Biochemist: The target is a bacterial S-adenosylmethionine decarboxylase proenzyme: MKNKICGLHLVLELKGCPFSILDNEEIIKQAIKQASQQSMSTLLSLTSHKFHPMGVTALGLLAESHISIHTWPELGYAAVDVFTCGEFSDPQKACEFLVEFLQAEDYDLITLPRGNKVKKEKIYNKLHEEYEPCQVAN

The starting design is a 68-residue minibinder: GEPPLSEAEARRLLREIAAELRRLGVYEAYAKVLEVVAASKDNVPRRARRARRRFRRFRRGLPLFASQ

Predicted structure:
Amino acid sequence: MKNKICGLHLVLELKGCPFSILDNEEIIKQAIKQASQQSMSTLLSLTSHKFHPMGVTALGLLAESHISIHTWPELGYAAVDVFTCGEFSDPQKACEFLVEFLQAEDYDLITLPRGNKVKKEKIYNKLHEEYEPCQVAN
Amino acid sequence: GEPPLSEAEARRLLREIAAELRRLGVYEAYAKVLEVVAASKDNVPRRARRARRRFRRFRRGLPLFASQ
């Protein structure tokens, strides 16, 4: 067997999603419930917050890690994390489901292997050059 | 290929697919998504064609959200 990977962390950028989907708290909560099933993960708890004037944040605690979704309906954009541990979980299926369920027209997907012996390229130095965060509605 | 869908035809198609899924008692969360899209102002004909292709696979016995 190769060196053990403890989990996969998928960073998913959803683009071109309908405003009315991304601003709907119940749809975003259902997205997490359904995505956990697609990844063969066990959803333990789910919490969410609907922001004013728009936007949703939802967090699903999985037995195997988590799924999170943050939406910017005005941009048609959602930031998604799917992190799963375990031999039989399939976080890529969760991401493929979310692309279709949230009606995205395009997406970016980055896959990060996680583990105490897994080496990764440091990228933090490049982020210091220029950074302008999105505004957070309350 | 198939002829283009007008916006009105696309909205009706989305509502029809959603209604059938609800009648069958399956994929009710997705049916809600289709209903919300049908009321939206954003790229409805394209989304309706995507939903139709996915629903046709489902009618042939495949799961609605099956990967290739």

How does it sit?

Structural biologist: Every structure and outcome here is a prediction, and none rests on binding measurements. The binder's second helix lays A29, Y30, K32, V33, V36 and V37 over a largely hydrophobic target patch around I21, I27 and F101. Its third helix pairs R46 and R47 with target E105, and R50 and R54 with target E100. In the binder's tail, F65 rests against target F97 and E100.

Biochemist: What does the first step, Y27K, Y30W and V33L, do?

Structural biologist: The modelled interface deteriorates sharply. Binder position 27 has no steady contact either way. W30 only grazes target F101, and L33 loses target Q103. Larger side chains may fit this patch poorly, though their effects cannot be separated here.

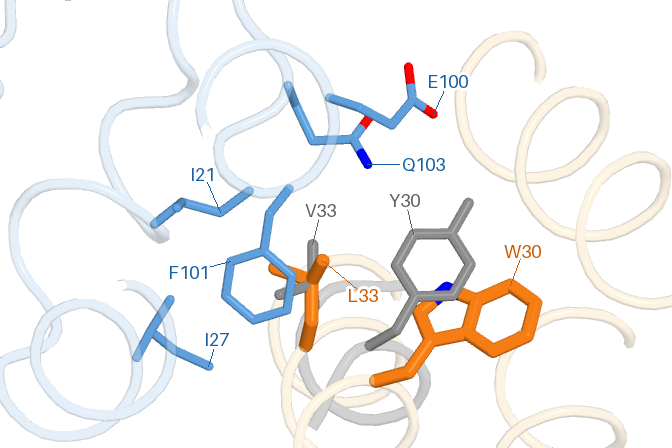
V33L and Y30W near target I21, I27, F101 and Q103, with old side chains gray, new ones orange and target residues blue. These views use one predicted model apiece and draw its polar contacts as dashes; a bond that most other predictions lack is treated as absent in the text.

Biochemist: And Y30M with R47E?

Structural biologist: That is expected to be a much weaker binder. M30 still meets target F101, but E47 gives up the arginine's salt bridge to target E105 and its hydrogen bonds to the target backbone. A negative charge near E105 may also be repelled.

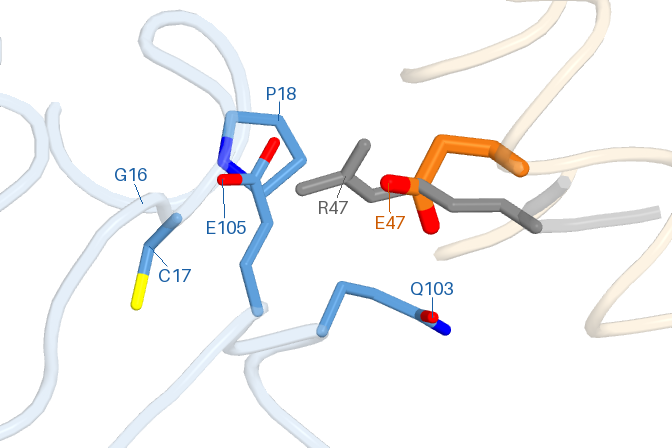
R47E beside target G16, P18, Q103 and E105.

Biochemist: What about N43R, R54E and F65K?

Structural biologist: The variant is far inferior by the score and has no reliable pose. N43 hydrogen-bonds to target E105 in the parent sequence, and the other mutations reverse a charge facing target E100 and put a charge where a ring meets target F97. Any could be responsible.

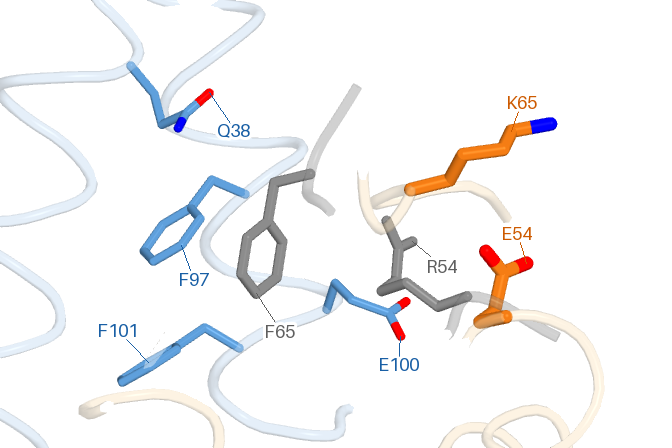
F65K and R54E near target F97, E100 and F101.

Biochemist: Suppose we take S40T and F65V, both in loops.

Structural biologist: Again the modelled interface deteriorates badly, leaving the placement uncertain. S40 only brushes target S20, so I suspect the loss of F65's ring: valine is hydrophobic but probably too short to cover target F97.

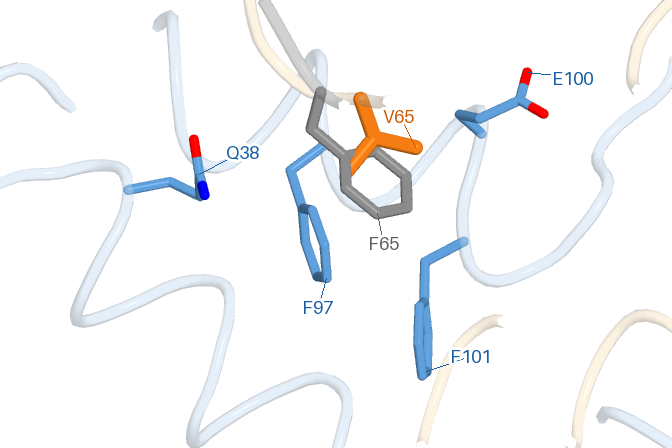
F65V near target F97, E100 and F101.

Biochemist: And R47V alone, in the third helix?

Structural biologist: The modelled interface improves, and this becomes the parent sequence. Valine drops the arginine's salt bridge and hydrogen bonds, just skimming target P18 and Q103. Meanwhile binder D42 gains hydrogen bonds to the backbone of target F19 and S20. A compact residue may let that loop settle, although those bonds also appear in the R47E variant, so they cannot be the whole explanation.

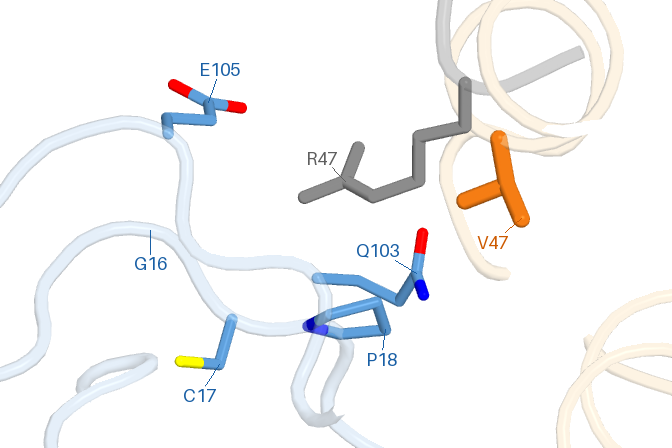
R47V beside target G16, P18, Q103 and E105.

Biochemist: How do V33Q, R54D and F65Y fare?

Structural biologist: They give a far inferior design by the score, with no dependable pose. Glutamine brings a polar group to target I21, I27 and F101, aspartate puts acid beside target E100, and tyrosine adds a hydroxyl to a packed ring. Each is a plausible liability.

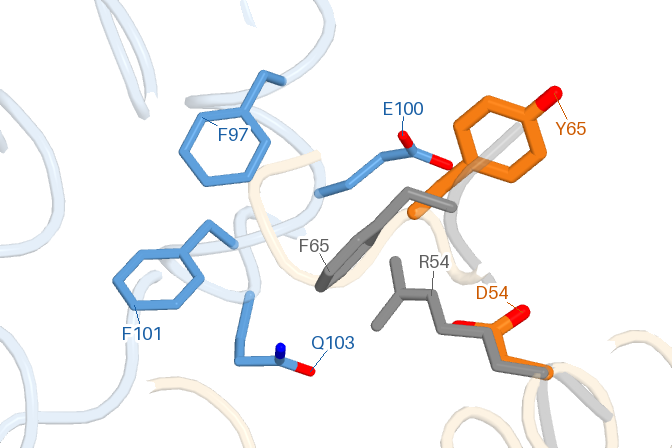
F65Y and R54D near target F97, E100 and F101, with the variant laid onto the earlier pose.

Biochemist: Next, K32L with L62E?

Structural biologist: We expect a stronger binder, and both mutations enter the parent sequence. Leucine keeps lysine's contact with target I27 and adds target E26, plausibly extending the hydrophobic face of the second helix. Binder position 62 makes no steady contact before or after, though it could contribute indirectly.

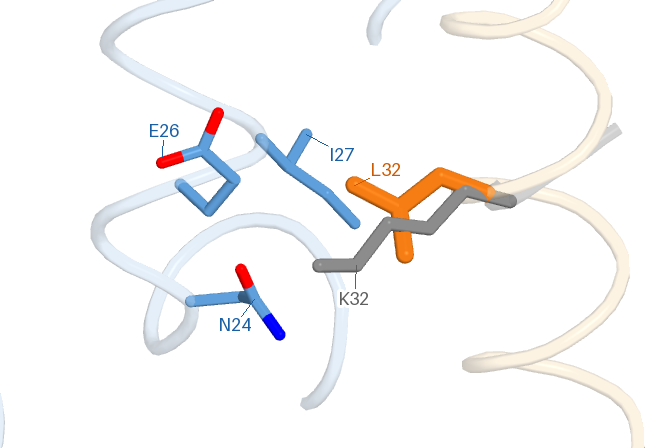
K32L beside target N24, E26 and I27.

Biochemist: What happens with A29R, R54V and F65M?

Structural biologist: The modelled interface deteriorates severely, and no trustworthy pose emerges. Arginine brings a long, charged chain to alanine's spot by target F101, valine cannot keep R54's salt bridge to target E100, and methionine lacks F65's flat ring. The blame cannot be divided.

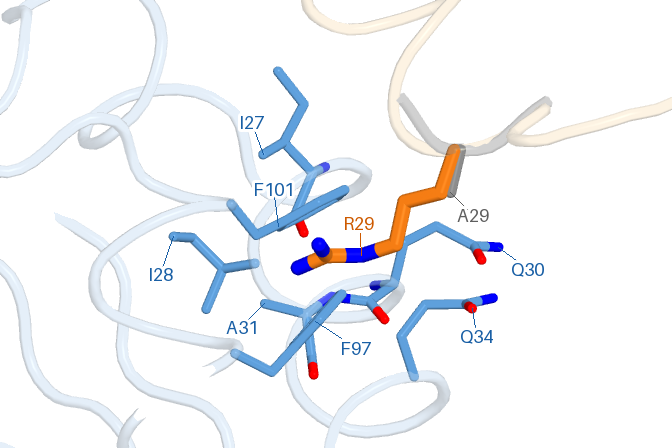
A29R near target Q30, Q34, F97 and F101, with the variant laid onto the earlier pose.

Biochemist: And A29W with S40Q?

Structural biologist: By the score it is greatly inferior, despite new contacts. W29 reaches target F97 and hydrogen-bonds to target Q34, while Q40 bonds to target S20. But binder D42 loses its hold on target P18 and F19, so either larger residue may be displacing that loop.

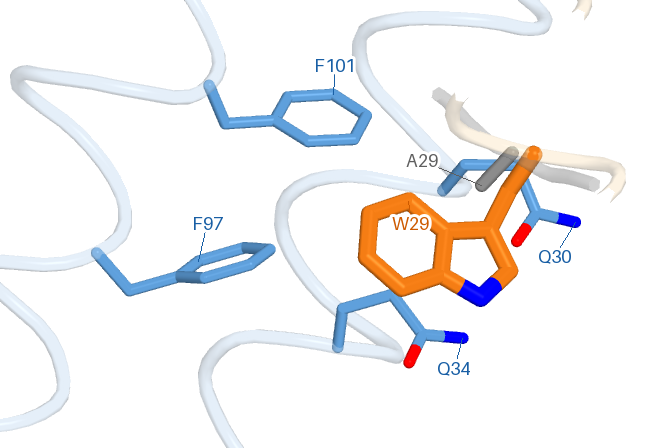
A29W among target Q30, Q34, F97 and F101.

Biochemist: What of V33A and V36A, in the second helix?

Structural biologist: A much weaker binder is expected. A33 no longer reaches target F101, and A36 makes only glancing contact where valine sits against target S20 and I27. Alanine probably leaves this surface underfilled.

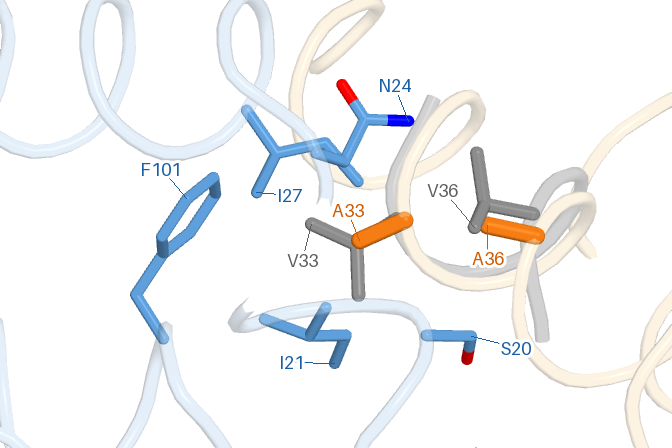
V33A and V36A near target S20, I21, I27 and F101.

Biochemist: How about A29Y, V47T and R50T?

Structural biologist: This design is superior by the score and becomes the parent sequence. Y29 keeps alanine's contacts with target Q30, Q34 and F101 and adds F97. T47, shaped like valine but bearing a hydroxyl, hydrogen-bonds to target Q103. T50 gives up the arginine's contacts, while binder R54 and S67 gain hydrogen bonds to target E100. The credit belongs to the set.

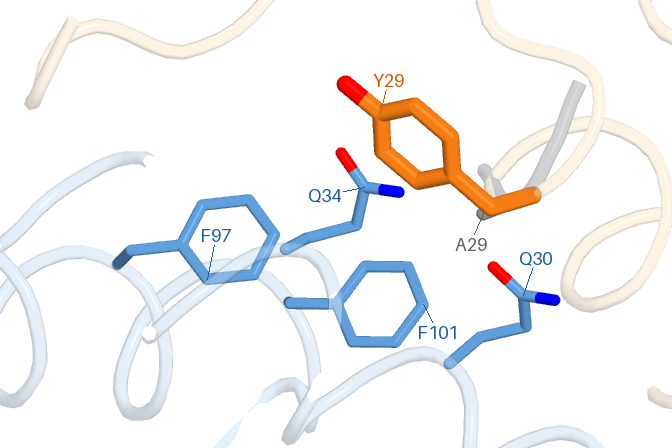
A29Y among target Q30, Q34, F97 and F101.

Biochemist: Then V37G, D42L and A66S?

Structural biologist: The modelled interface deteriorates drastically, and the binder has no convincing placement. Glycine removes V37's packing against target I21 and may loosen the helix. Leucine cannot reproduce D42's side-chain hydrogen bonding at target F19 and S20. A66 binds through its backbone, making serine the least likely culprit.

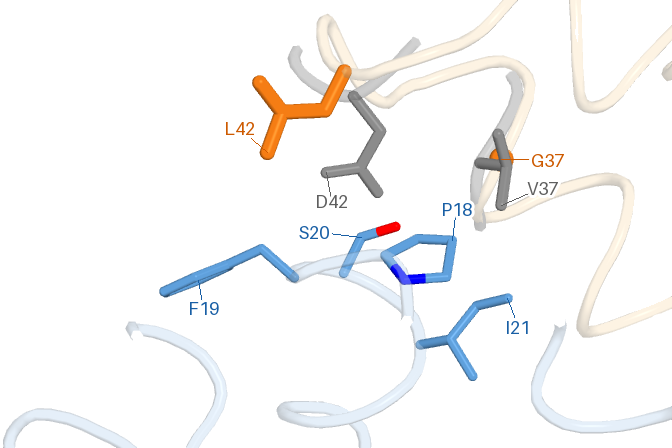
D42L and V37G near target P18, F19, S20 and I21, with the variant laid onto the earlier pose.

Biochemist: What does A66L do by itself?

Structural biologist: The modelled interface is essentially unchanged, so the parent sequence stays. Both residues hydrogen-bond to target E100 through their own backbone, which presumably makes the side chain less important.

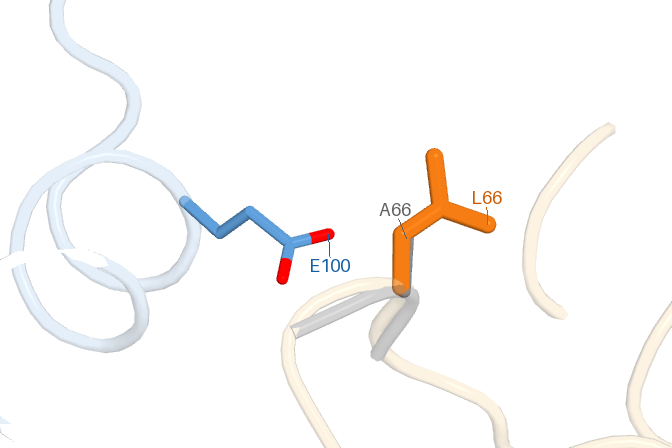
A66L beside target E100.

Biochemist: And Y30W alone?

Structural biologist: It is expected to bind far more weakly. Tryptophan lies against target F101, which tyrosine now hardly reaches, while binder R54 loses its hydrogen bond to the target E100 backbone. These contacts do not explain so large a drop, but the mutation may also have hurt in the first step.

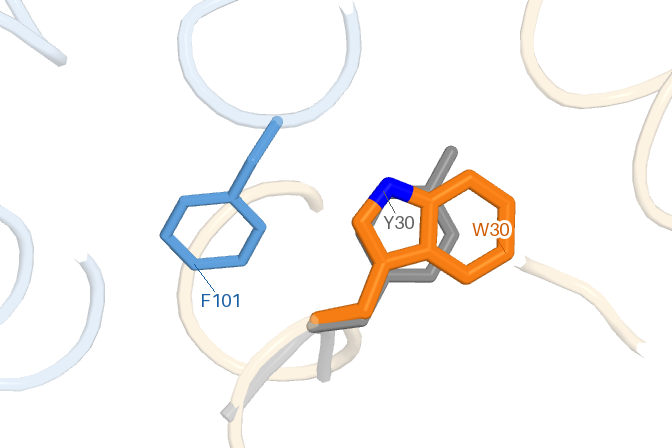
Y30W beside target F101.

Biochemist: What follows from Y29A, P45Q and T47R?

Structural biologist: A large deterioration in the modelled interface. A29 loses target Q34 and F97, and binder position 45 remains without steady contact. R47 recovers its salt bridge to target E105, but takes over the backbone hydrogen bonds that binder R46 makes to target G16 and Q103. The two arginines may compete for one site.

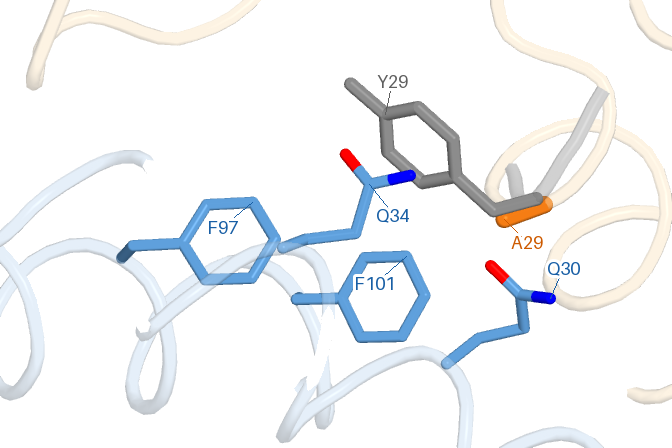
Y29A near target Q30, Q34, F97 and F101.

Biochemist: And Y29A and T47R with R54K?

Structural biologist: That too is far inferior by the score. The pose shifts, none of the three new residues holds a steady contact, and binder D42 loses target P18 and F19. Lysine keeps the charge but may not replace arginine's several bonds to target E100, though this step does not isolate it.

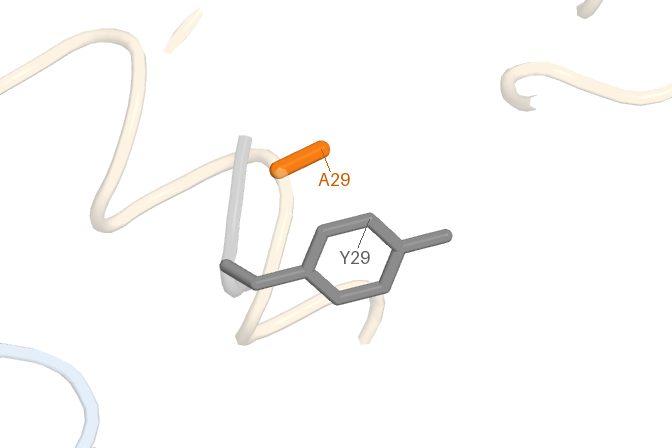
Y29A, with the old binder laid onto the new pose and no target residue close enough to draw.

Biochemist: What about Y29A with T47Y?

Structural biologist: We expect a weaker binder, though the drop is less severe. A29 loses target F97. Y47 leans on target P18 and Q103 without threonine's hydrogen bond, and binder R46 again loses its bonds to the target backbone, suggesting that bulk at 47 crowds it.

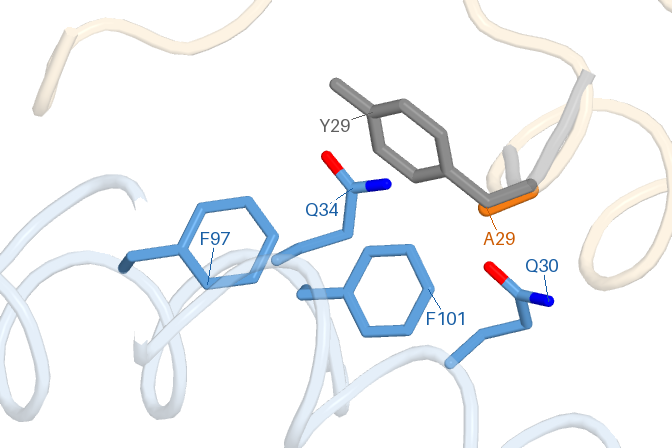
Y29A near target Q30, Q34, F97 and F101.

Biochemist: And Q68L, at the binder's C-terminus?

Structural biologist: It is about level by the score and is not kept. Either side chain rests against target Q38, so this position seems tolerant.

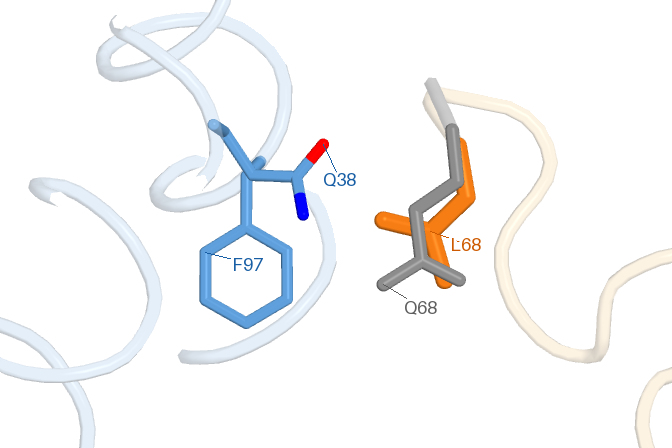
Q68L near target Q38 and F97.

Biochemist: Which design comes out best overall?

Structural biologist: The one carrying A29Y, K32L, R47T, R50T and L62E. It is far superior to the start by the score, and its predicted interface is confident. Its sequence is: GEPPLSEAEARRLLREIAAELRRLGVYEYYALVLEVVAASKDNVPRTARTARRRFRRFRRGEPLFASQ

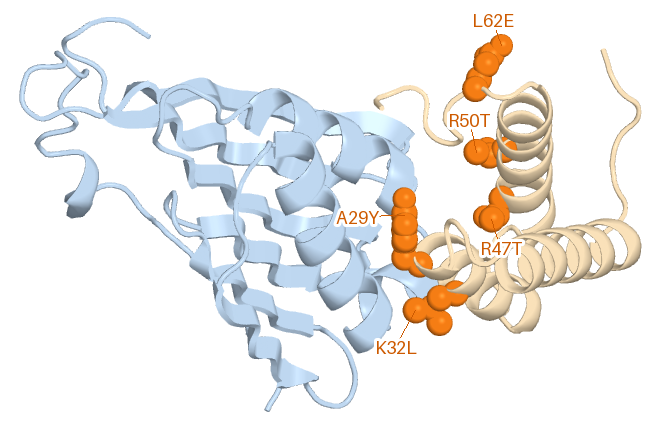
The final complex, with the target pale blue, the binder pale orange and side chains that differ from the start as orange spheres.

Biochemist: So what does this target want from a binder?

Structural biologist: The predictions favor a closely fitted hydrophobic helix face, with binder L32, V33, V36 and V37 over target I21 and I27, and aromatic Y29 and F65 against target F97 and F101. Around it they favor polar anchors: binder D42 at the backbone of target F19 and S20, R46 at target E105, and R54 and the tail at target E100. Binder position 47 does best with a small, branched residue, such as threonine bonding to target Q103, while 66 and 68 tolerate leucine.

They disfavor tryptophan at binder position 30. From combined mutations, and so less certainly, they also argue against shrinking the valines, putting bulk or acid at 47, and replacing D42, R54 or F65.